Antibody edits at the interface with a Neisseria phage associated protein

The target is a phage associated protein from Neisseria, or possibly one domain of it, with the sequence: MKMIARVTGMKRSKGITEKGQSYDSTKLFIEIQFPESQDMCGFATQEFTYGTYENYEKLLASGVKMPFKAEIDFDFVTTGKVVKQIVTNVVPVFEKPKNS

The starting binder is an antibody Fv with these heavy and light variable domains: VH: EVQLQESGPGLVQPSQSLSITCTVSGFSLTNKRLHWVRQSPGKGLEWLGVIGAREERIYNAAFISRLSISKDNSKSQVFFKMNSLQTNDTAIYFCVRLSFYTGGLEYWGQGTLVTVSA VL: DVLMTQTPLSLPVSLGDQASISCRSSQTLLYEDRETQLEWYLQKPGQSPKLLIYKVSNRFSGVPDRFSGSGSGTDFTLKISRVEAADLGVYYCFQNLGFSYTFGGGTKLEIK

Computed backbone of the complex, before any changes:
């Protein structure tokens, strides 16, 4: 599944928790309109895993500035009995230079 | 009253591009998503894509290489463009808005028939 | 992508019969921290599809209680307890899992 949307932020983390669980990720924050509902409105920045710690630097090296528009590929991963979406690829879209 | 109306070319030759305009009334495109669906005798209903209020776009993977959705909020219009049409793209094309209460595909246009023939 | 398989493709009935339509997804529709977004639509000849059931089992406003939806995970069912002439047409299931949107292939409910 591919989306064209704004990435509003990213963070990376790598280490070991106090319980000895390792973590190694980049997180993207993508602006998404809420579904139409009487219980929700507007937009939220939603968090998605985008590979490992190294992907943060790869994106910075591409020349992106927050926020940026991108073509974003998603895939499903199964976690126990449920699924969630992760980001598998990000291709920045650079607009004409009024956003230098 | 929510209304959606598709306007398309009717007949298209193979390998050419399809352009359809959806004109909406009774709501604003600045705060609602608009979906595209087509229906053919061989494949039934197929979801094609969506454009959001801030122009975030999601396309069906089977169509991503040739589909583009855009809009003009001031004209209350959404534009559907699909390249490289073939005869199996013959279908009725709909624009669709979700239900406020259920999130389901509640508001459908009348549809526009597009025939692709040599 | 999530594939939705409907069975049967055609369901001939007599008026007053029970009818059962199956929809199966290629992967679980249980999404983390969200209700399952599975819907059923009826399309009558010459009309656009109309919402019958949303979130697996909730009837849309004005839908008679002879329609019921059930299921979870990958397997979902629409039942009609007593078929009426107004129920004839093509039934579609539809799923929304994350940013994936897929219709089933349709089931034609018709008089035998």
């Amino acid at each position: 599944m591919k989306m064209i949307a704004r990435v509003t932020g990213m963070k990376r983390s790598k280490g070991i928790t106090e319980k000895g669980q390792s973590y190694d990720s980049t997180k993207l924050f993508i602006e998404i309109q809420f579904p139409e509902s009487q219980d929700m409105c507007g937009f939220a920045t939603q968090e998605f895993t985008y590979g490992t710690y190294e992907n943060y630097e790869k994106l910075l090296a591409s020349g992106v500035k927050m926020p940026f528009k991108a073509e974003i590929d998603f895939d499903f991963v199964t976690t126990g009995k449920v699924v969630k979406q992760i980001v598998t690829n990000v291709v920045p879209v650079f607009e004409k230079p009024k956003n230098s | 009253e929510v209304q959606l109306q598709e306007s398309g070319p009717g007949l298209v030759q193979p390998s050419q591009s399809l352009s359809i305009t959806c004109t909406v009334s009774g709501f604003s495109l600045t705060n609602k998503r608009l979906h595209w669906v087509r229906q053919s005798p061989g494949k039934g209903l197929e979801w094609l894509g969506v454009i959001g209020a801030r122009e975030e776009r999601i396309y069906n993977a089977a169509f991503i290489s040739r589909l583009s959705i855009s809009k003009d909020n001031s004209k209350s219009q959404v534009f559907f463009k699909m390249n490289s049409l073939q005869t199996n793209d013959t279908a009725i094309y709909f624009c669709v808005r979700l239900s406020f209460y259920t999130g389901g595909l509640e508001y459908w246009g009348q549809g526009t028939l597009v025939t692709v023939s040599a | 992508d999530v594939l939705m398989t409907q069975t049967p493709l055609s369901l001939p009935v007599s008026l007053g019969d029970q009818a059962s339509i199956s929809c199966r997804s290629s992967q679980t529709l249980l999404y983390e921290d969200r209700e399952t977004q599975l819907e059923w639509y009826l399309q009558k000849p010459g009309q656009s599809p109309k919402l019958l059931i949303y979130k697996v089992s909730n009837r849309f406003s004005g839908v008679p209680d002879r329609f019921s939806g059930s299921g979870s995970g990958t397997d979902f069912t629409l039942k009609i307890s007593r078929v009426e002439a107004a129920d004839l047409g093509v039934y579609y299931c539809f799923q929304n899992l994350g940013f994936s949107y897929t219709f089933g292939g349709g089931t034609k409910l018709e008089i035998k």

Residues are numbered sequentially along each chain, not by an antibody convention. All structures and outcomes described here are computed, and none comes from a measurement of binding.

The site has a largely hydrophobic part and a more polar one. In the first, strand residues Met3, Ile32, Phe48 and Phe74 of the target gather around light Phe99, while the first light-chain binding loop, CDR-L1, runs beside target Val82 to Lys84. In the second, target Gln33 and the loop that follows it, including Glu36, Ser37 and Gln38, meet the heavy-chain binding loops. CDR-H2 also reaches the target's N-terminal strand, pairing with its backbone at Ile4. Each design is made from, and compared with, the best one so far, called the template.

The first design combines heavy N31K and heavy F100Y. Next to the template, it is predicted to bind the target about equally well, and neither edit is kept. Heavy Lys31 retains the backbone hydrogen bond that asparagine makes to target Gln33. Heavy Tyr100, like phenylalanine, lies against target Ser37 and Gln38, although its backbone now pairs only with Gln38. Both positions work partly through the main chain, which may explain their tolerance of these side chains.

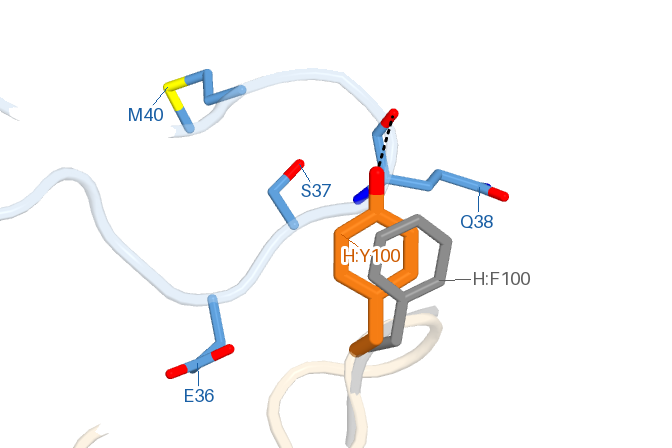
Heavy F100Y beside target Glu36, Ser37, Gln38 and Met40, with the old side chain in gray, the new one in orange and target residues in blue. Only one of the repeated predictions is pictured each time, with dashes for its possible hydrogen bonds; only those that persist from model to model count as bonds in the text.

The design carrying heavy L98N and light F99W is expected to bind less avidly than the template. In the template, heavy Leu98 rests against target Glu36, and light Phe99 sits among target Met3, Ile32, Phe48, Phe74 and Gln85. The variant cannot be placed reliably on the target, so its contacts are unknown. Tryptophan may be too large for the hydrophobic cluster, or asparagine too polar to replace leucine, but the pair does not separate these effects.

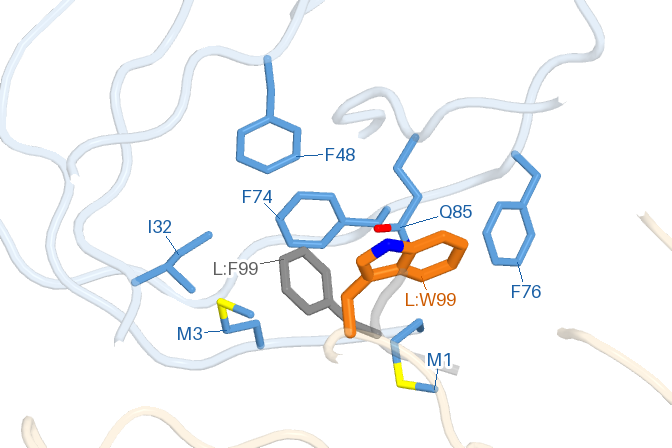
Light F99W, laid onto the template's pose, among target Met3, Ile32, Phe48, Phe74 and Gln85.

Under light T28I, the modelled interface becomes stronger, and this design becomes the template. Light Thr28, in CDR-L1, only grazes target Lys81, Val82 and Val83, whereas isoleucine settles against Val83. It keeps threonine's branched shape but is larger and wholly nonpolar, which plausibly suits a valine neighbour. Further along the loop, light Tyr31 gives up its contact with target Val83 and gains a hydrogen bond to the backbone of target Gln85, and light Glu32 comes against target Lys84. The benefit may therefore involve the seating of the whole loop.

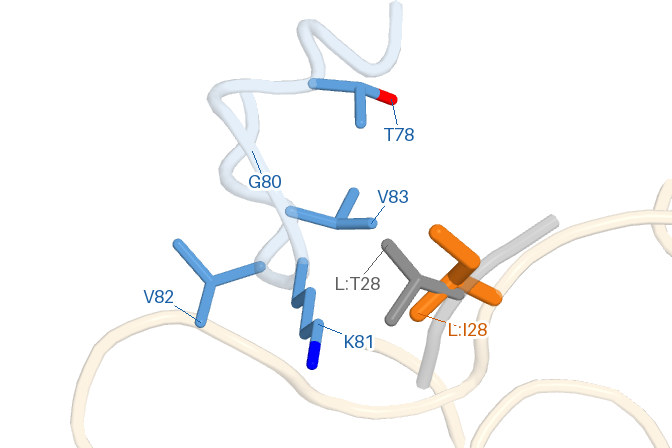
Light T28I beside target Thr78, Lys81, Val82 and Val83.

With heavy L98S, predicted binding is far worse than the template's. Leucine at this CDR-H3 position contacts target Glu36, and no dependable complex emerges with serine. Both polar replacements, serine and asparagine, occur in designs predicted to be weaker, though only serine is tested alone. The nonpolar bulk of leucine probably supports the glutamate's aliphatic stem or the shape of CDR-H3 itself.

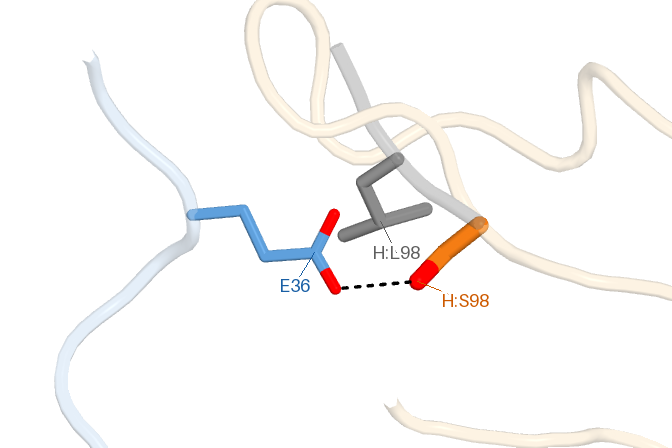
Heavy L98S beside target Glu36.

The heavy G103L variant is predicted to bind less avidly than the template. Heavy Gly103, also in CDR-H3, makes only glancing contact with target Glu36, and the leucine variant's placement is uncertain. With so little direct contact to lose, the cost may come from crowding, or from a backbone conformation that glycine adopts more easily than other residues.

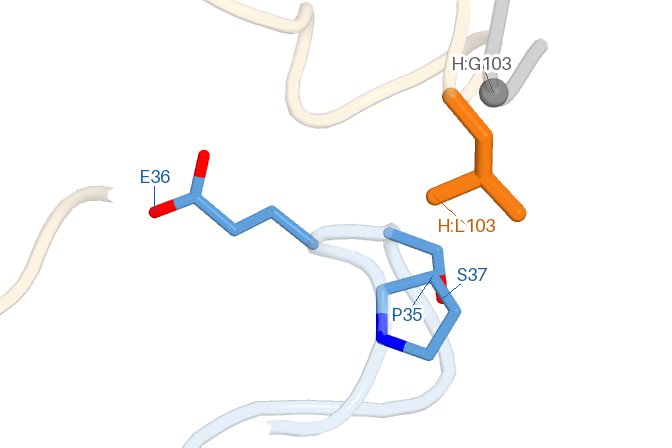
Heavy G103L near target Pro35, Glu36 and Ser37.

Under light Y31F, the interface is expected to become much weaker. In the template, light Tyr31 lies along target Lys84 and Gln85 and hydrogen bonds to the backbone of the latter. Phenylalanine keeps the ring and lacks only the hydroxyl, yet the variant has no well-defined binding mode. This suggests that the hydroxyl's bond helps fasten CDR-L1 to the target strand.

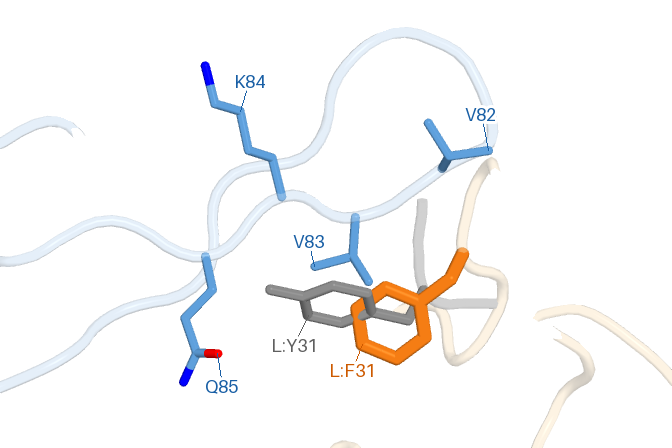
Light Y31F alongside target Val82, Val83, Lys84 and Gln85.

Next to the template, the heavy G103N variant is predicted to bind worse. No trustworthy structure shows what replaces the glycine's marginal contact with target Glu36. Since polar asparagine and nonpolar leucine both lose ground here, the likelier constraint is space or backbone geometry, regardless of polarity.

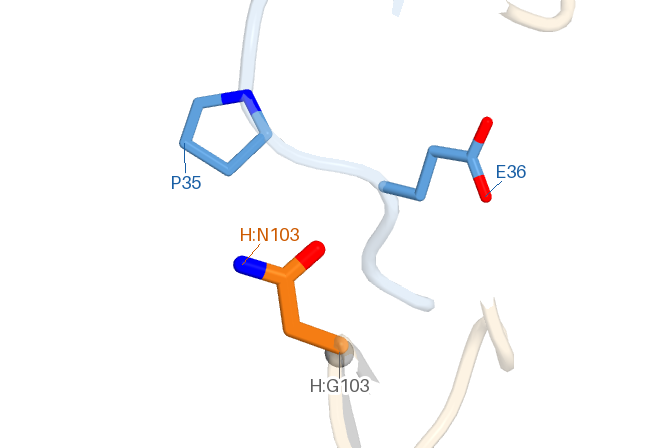
Heavy G103N near target Pro35 and Glu36.

Heavy Y59S gives a design expected to hold the target less tightly than the template does. Heavy Tyr59, in CDR-H2, only brushes target Lys2 and Ile4, and the serine variant cannot be positioned with confidence. The contacts do not explain the loss, though the ring may help brace CDR-H2 beside the target's N-terminal strand.

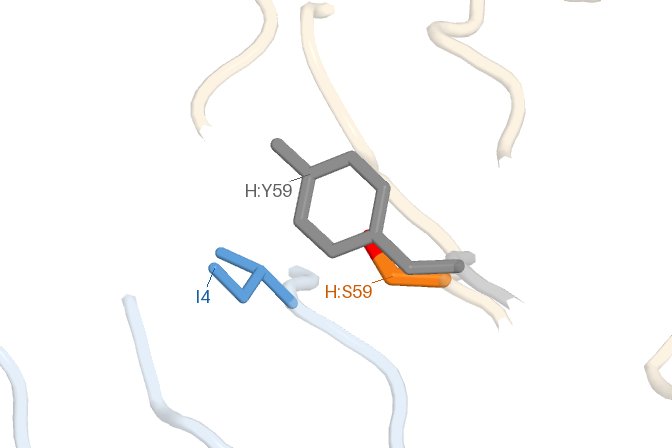
Heavy Y59S beside target Ile4.

Under heavy I58K, the computed interface becomes far weaker. Heavy Ile58 presses against target Met3, a pairing of two nonpolar side chains, while the lysine variant yields no reliable arrangement. Lysine would bring a charge to this hydrophobic contact and remove a beta-branched residue that favors an extended backbone, and either change could be costly.

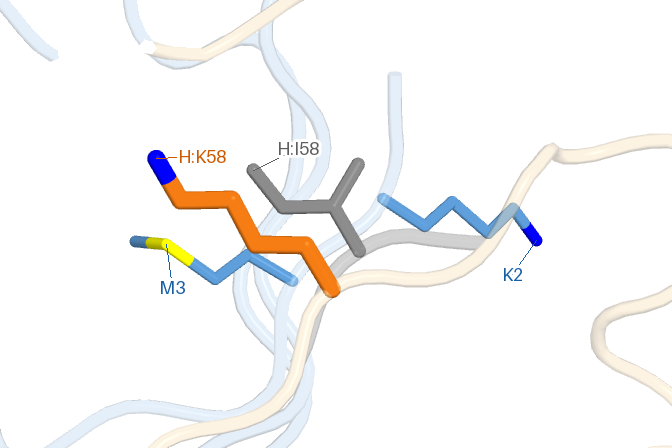
Heavy I58K beside target Lys2 and Met3.

The heavy T30V variant is predicted to bind about as well as the template, which stays unchanged. Heavy Thr30, in CDR-H1, scarcely reaches target Phe43, and valine makes no lasting contact with the target. Nearby, heavy Lys32 loses its packing against target Glu36, at no evident cost. Position 30 appears peripheral enough to accept a methyl group in place of a hydroxyl.

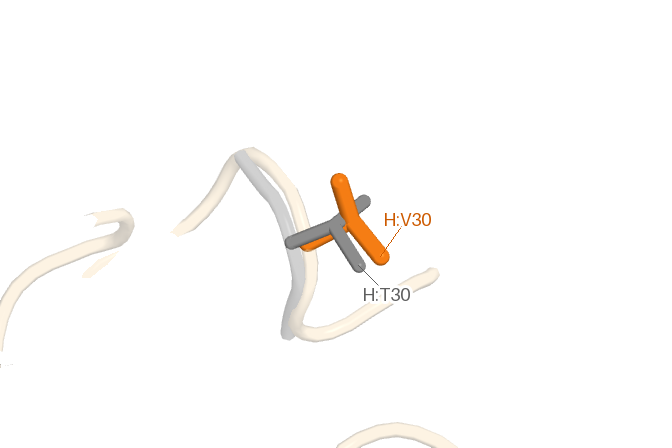
Heavy T30V, with no target residue close enough to be drawn.

The heavy I58Y variant is expected to bind less avidly than the template. It gives up the isoleucine that meets target Met3, and where the tyrosine would sit is unresolved. The loss is smaller than with lysine, consistent with a position that prefers a compact aliphatic side chain and tolerates an aromatic ring somewhat better than a charge.

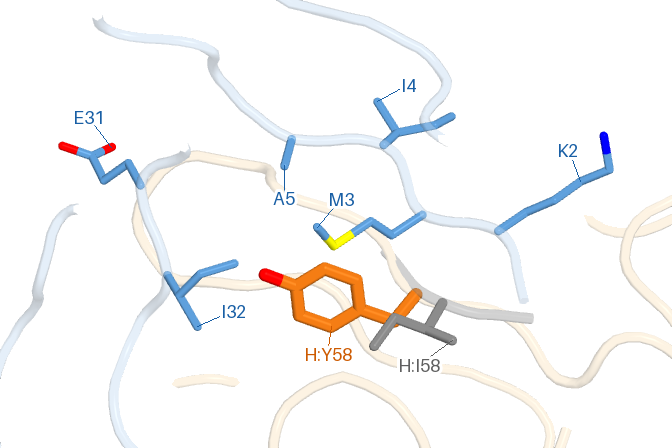
Heavy I58Y near target Lys2, Met3, Ile4 and Ile32.

Under heavy Y59W together with light F99Y, the interface is predicted to become much weaker. In the template, heavy Tyr59 lies at the margin of target Lys2 and Ile4, while light Phe99 occupies the hydrophobic cluster and bonds through its backbone to target Gln85. The variant gives no credible complex. A hydroxyl buried among nonpolar residues is a plausible cause, but so is the larger ring at heavy position 59, and neither edit is tested alone.

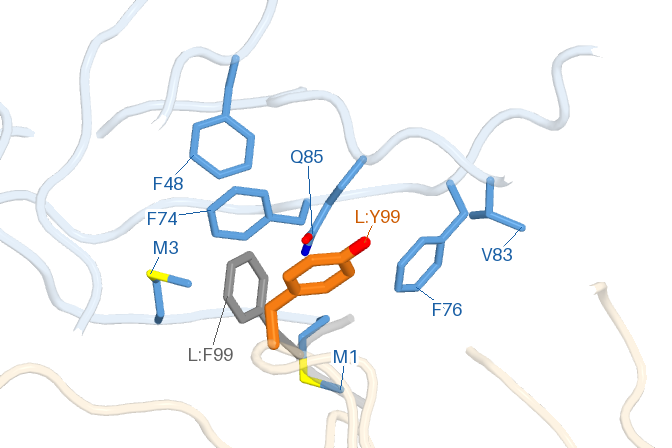
Light F99Y among target Met3, Phe48, Phe74, Phe76 and Gln85.

Next to the template, the design with heavy R33S and light S100K is predicted to bind far worse. Heavy Arg33 lies against target Gln33 and hydrogen bonds to its backbone, while its own backbone bonds to target Glu36. Light Ser100 touches target Met1 and Phe76. The new contacts cannot be established, but serine probably lacks the reach of arginine, and lysine would put a long, charged chain beside nonpolar residues. Either or both could account for the loss.

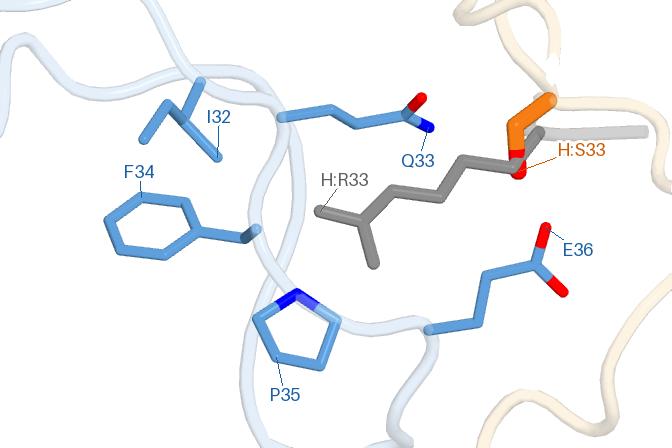
Heavy R33S, laid onto the template's pose, beside target Ile32 through Glu36.

The design combining heavy R33M and heavy R57E is expected to bind far less avidly than the template. Methionine retains much of the length of heavy Arg33, but its side chain cannot donate a hydrogen bond to the backbone of target Gln33. Heavy Arg57 packs against target Ile4 and pairs with its backbone, close to target Lys69, and glutamate reverses the charge there. With no dependable structure, this design alone cannot apportion the loss.

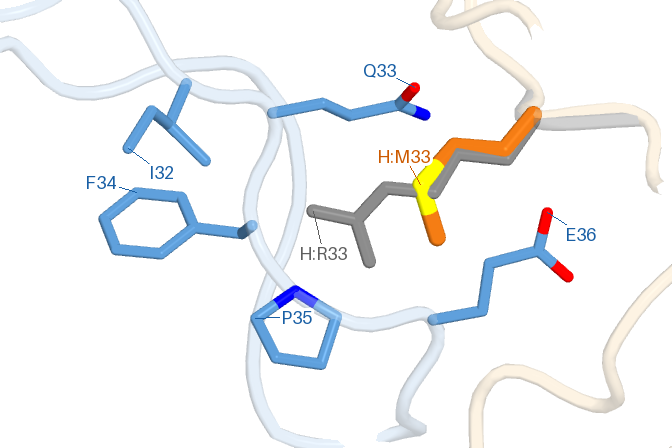
Heavy R33M, laid onto the template's pose, beside target Ile32 through Glu36.

Under heavy R57E alone, the modelled interface becomes stronger, and the edit joins light T28I in the template. Heavy Glu57 preserves both the backbone pairing and the packing with target Ile4, and light Tyr31 regains contact with target Val83. The likely benefit is relief of repulsion between the arginine and target Lys69, since no new salt bridge appears. The result also points to heavy R33M as the damaging edit in the preceding design.

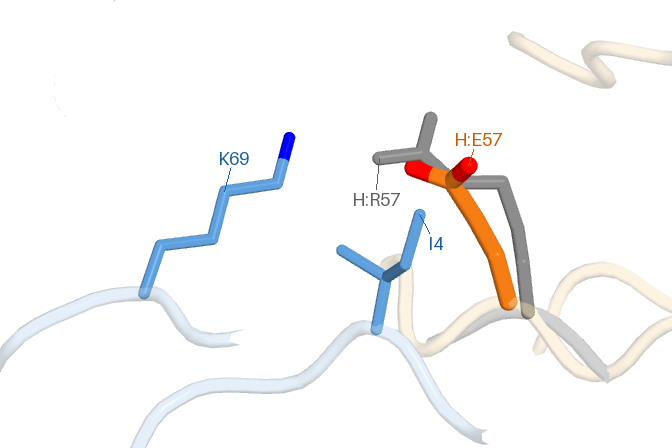
Heavy R57E with target Ile4 and Lys69.

Next to this template, the design with heavy A53G and heavy E56F is predicted to bind far better, and both edits are kept. Heavy Glu56 touches target Ala5 and hydrogen bonds to the backbone of target Gln33, whereas phenylalanine lies against target Met3, Ile32 and Gln33. It thus reaches the hydrophobic cluster that light Phe99 also contacts. Heavy Gly53 keeps the backbone bond to target Gln33 but loses alanine's packing there.

Elsewhere, heavy Asn31 now meets target Phe43, and heavy Tyr59 pairs with the backbone of target Lys2 and rests on target Ile4. Packing is lost between heavy Glu57 and target Ile4, and between light Ile28 and target Val83. Burial of the new ring is an attractive explanation, perhaps with glycine letting the loop adjust, but the share of each edit is unknown.

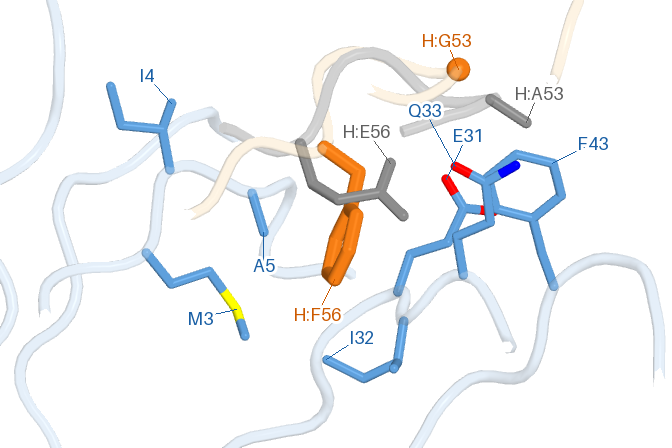
Heavy E56F and heavy A53G with target Met3, Ala5, Ile32, Gln33 and Phe43.

This design is the best overall, and its confidently modelled interface is predicted to be far stronger than the starting one. It carries light T28I and heavy A53G, E56F and R57E: VH: EVQLQESGPGLVQPSQSLSITCTVSGFSLTNKRLHWVRQSPGKGLEWLGVIGGREFEIYNAAFISRLSISKDNSKSQVFFKMNSLQTNDTAIYFCVRLSFYTGGLEYWGQGTLVTVSA VL: DVLMTQTPLSLPVSLGDQASISCRSSQILLYEDRETQLEWYLQKPGQSPKLLIYKVSNRFSGVPDRFSGSGSGTDFTLKISRVEAADLGVYYCFQNLGFSYTFGGGTKLEIK

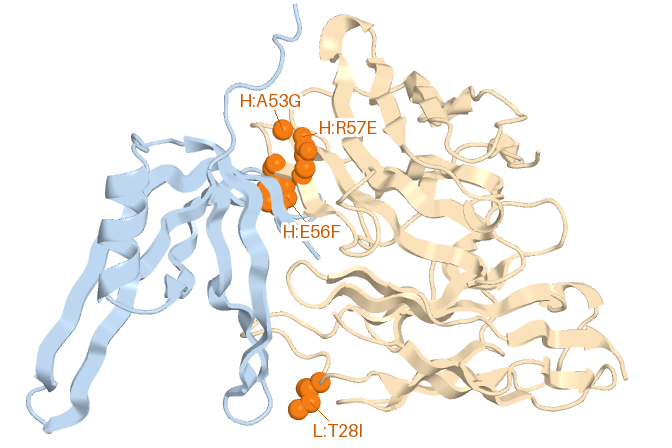
The whole final complex, with the target in pale blue, the binder in pale orange and side chains that differ from the start as orange spheres.

The predictions favor a binder that covers the target's hydrophobic cluster around Met3 and Ile32 with phenylalanines at light 99 and heavy 56, the latter accompanied by glycine at heavy 53, and with isoleucine at heavy 58. The support for those rings and that glycine comes from paired edits. Around this core, the predictions favor hydrogen bonds to the target's backbone, made by the side chains of light Tyr31 and heavy Arg33 and by the main chains of CDR-H2 and CDR-L1. Glutamate is preferred to arginine at heavy 57, near target Lys69, and isoleucine to threonine at light 28, although its direct contact does not persist.

The changes they disfavor are removing the hydroxyl of light Tyr31 or the guanidinium of heavy Arg33, placing a positive charge or a bulky ring at heavy 58, and shrinking heavy Leu98 or Tyr59 to a small polar residue. Heavy 103 appears best left as glycine, and enlarging light Phe99 warrants caution. Heavy positions 30, 31 and 100 accept the substitutions tried, with no predicted gain.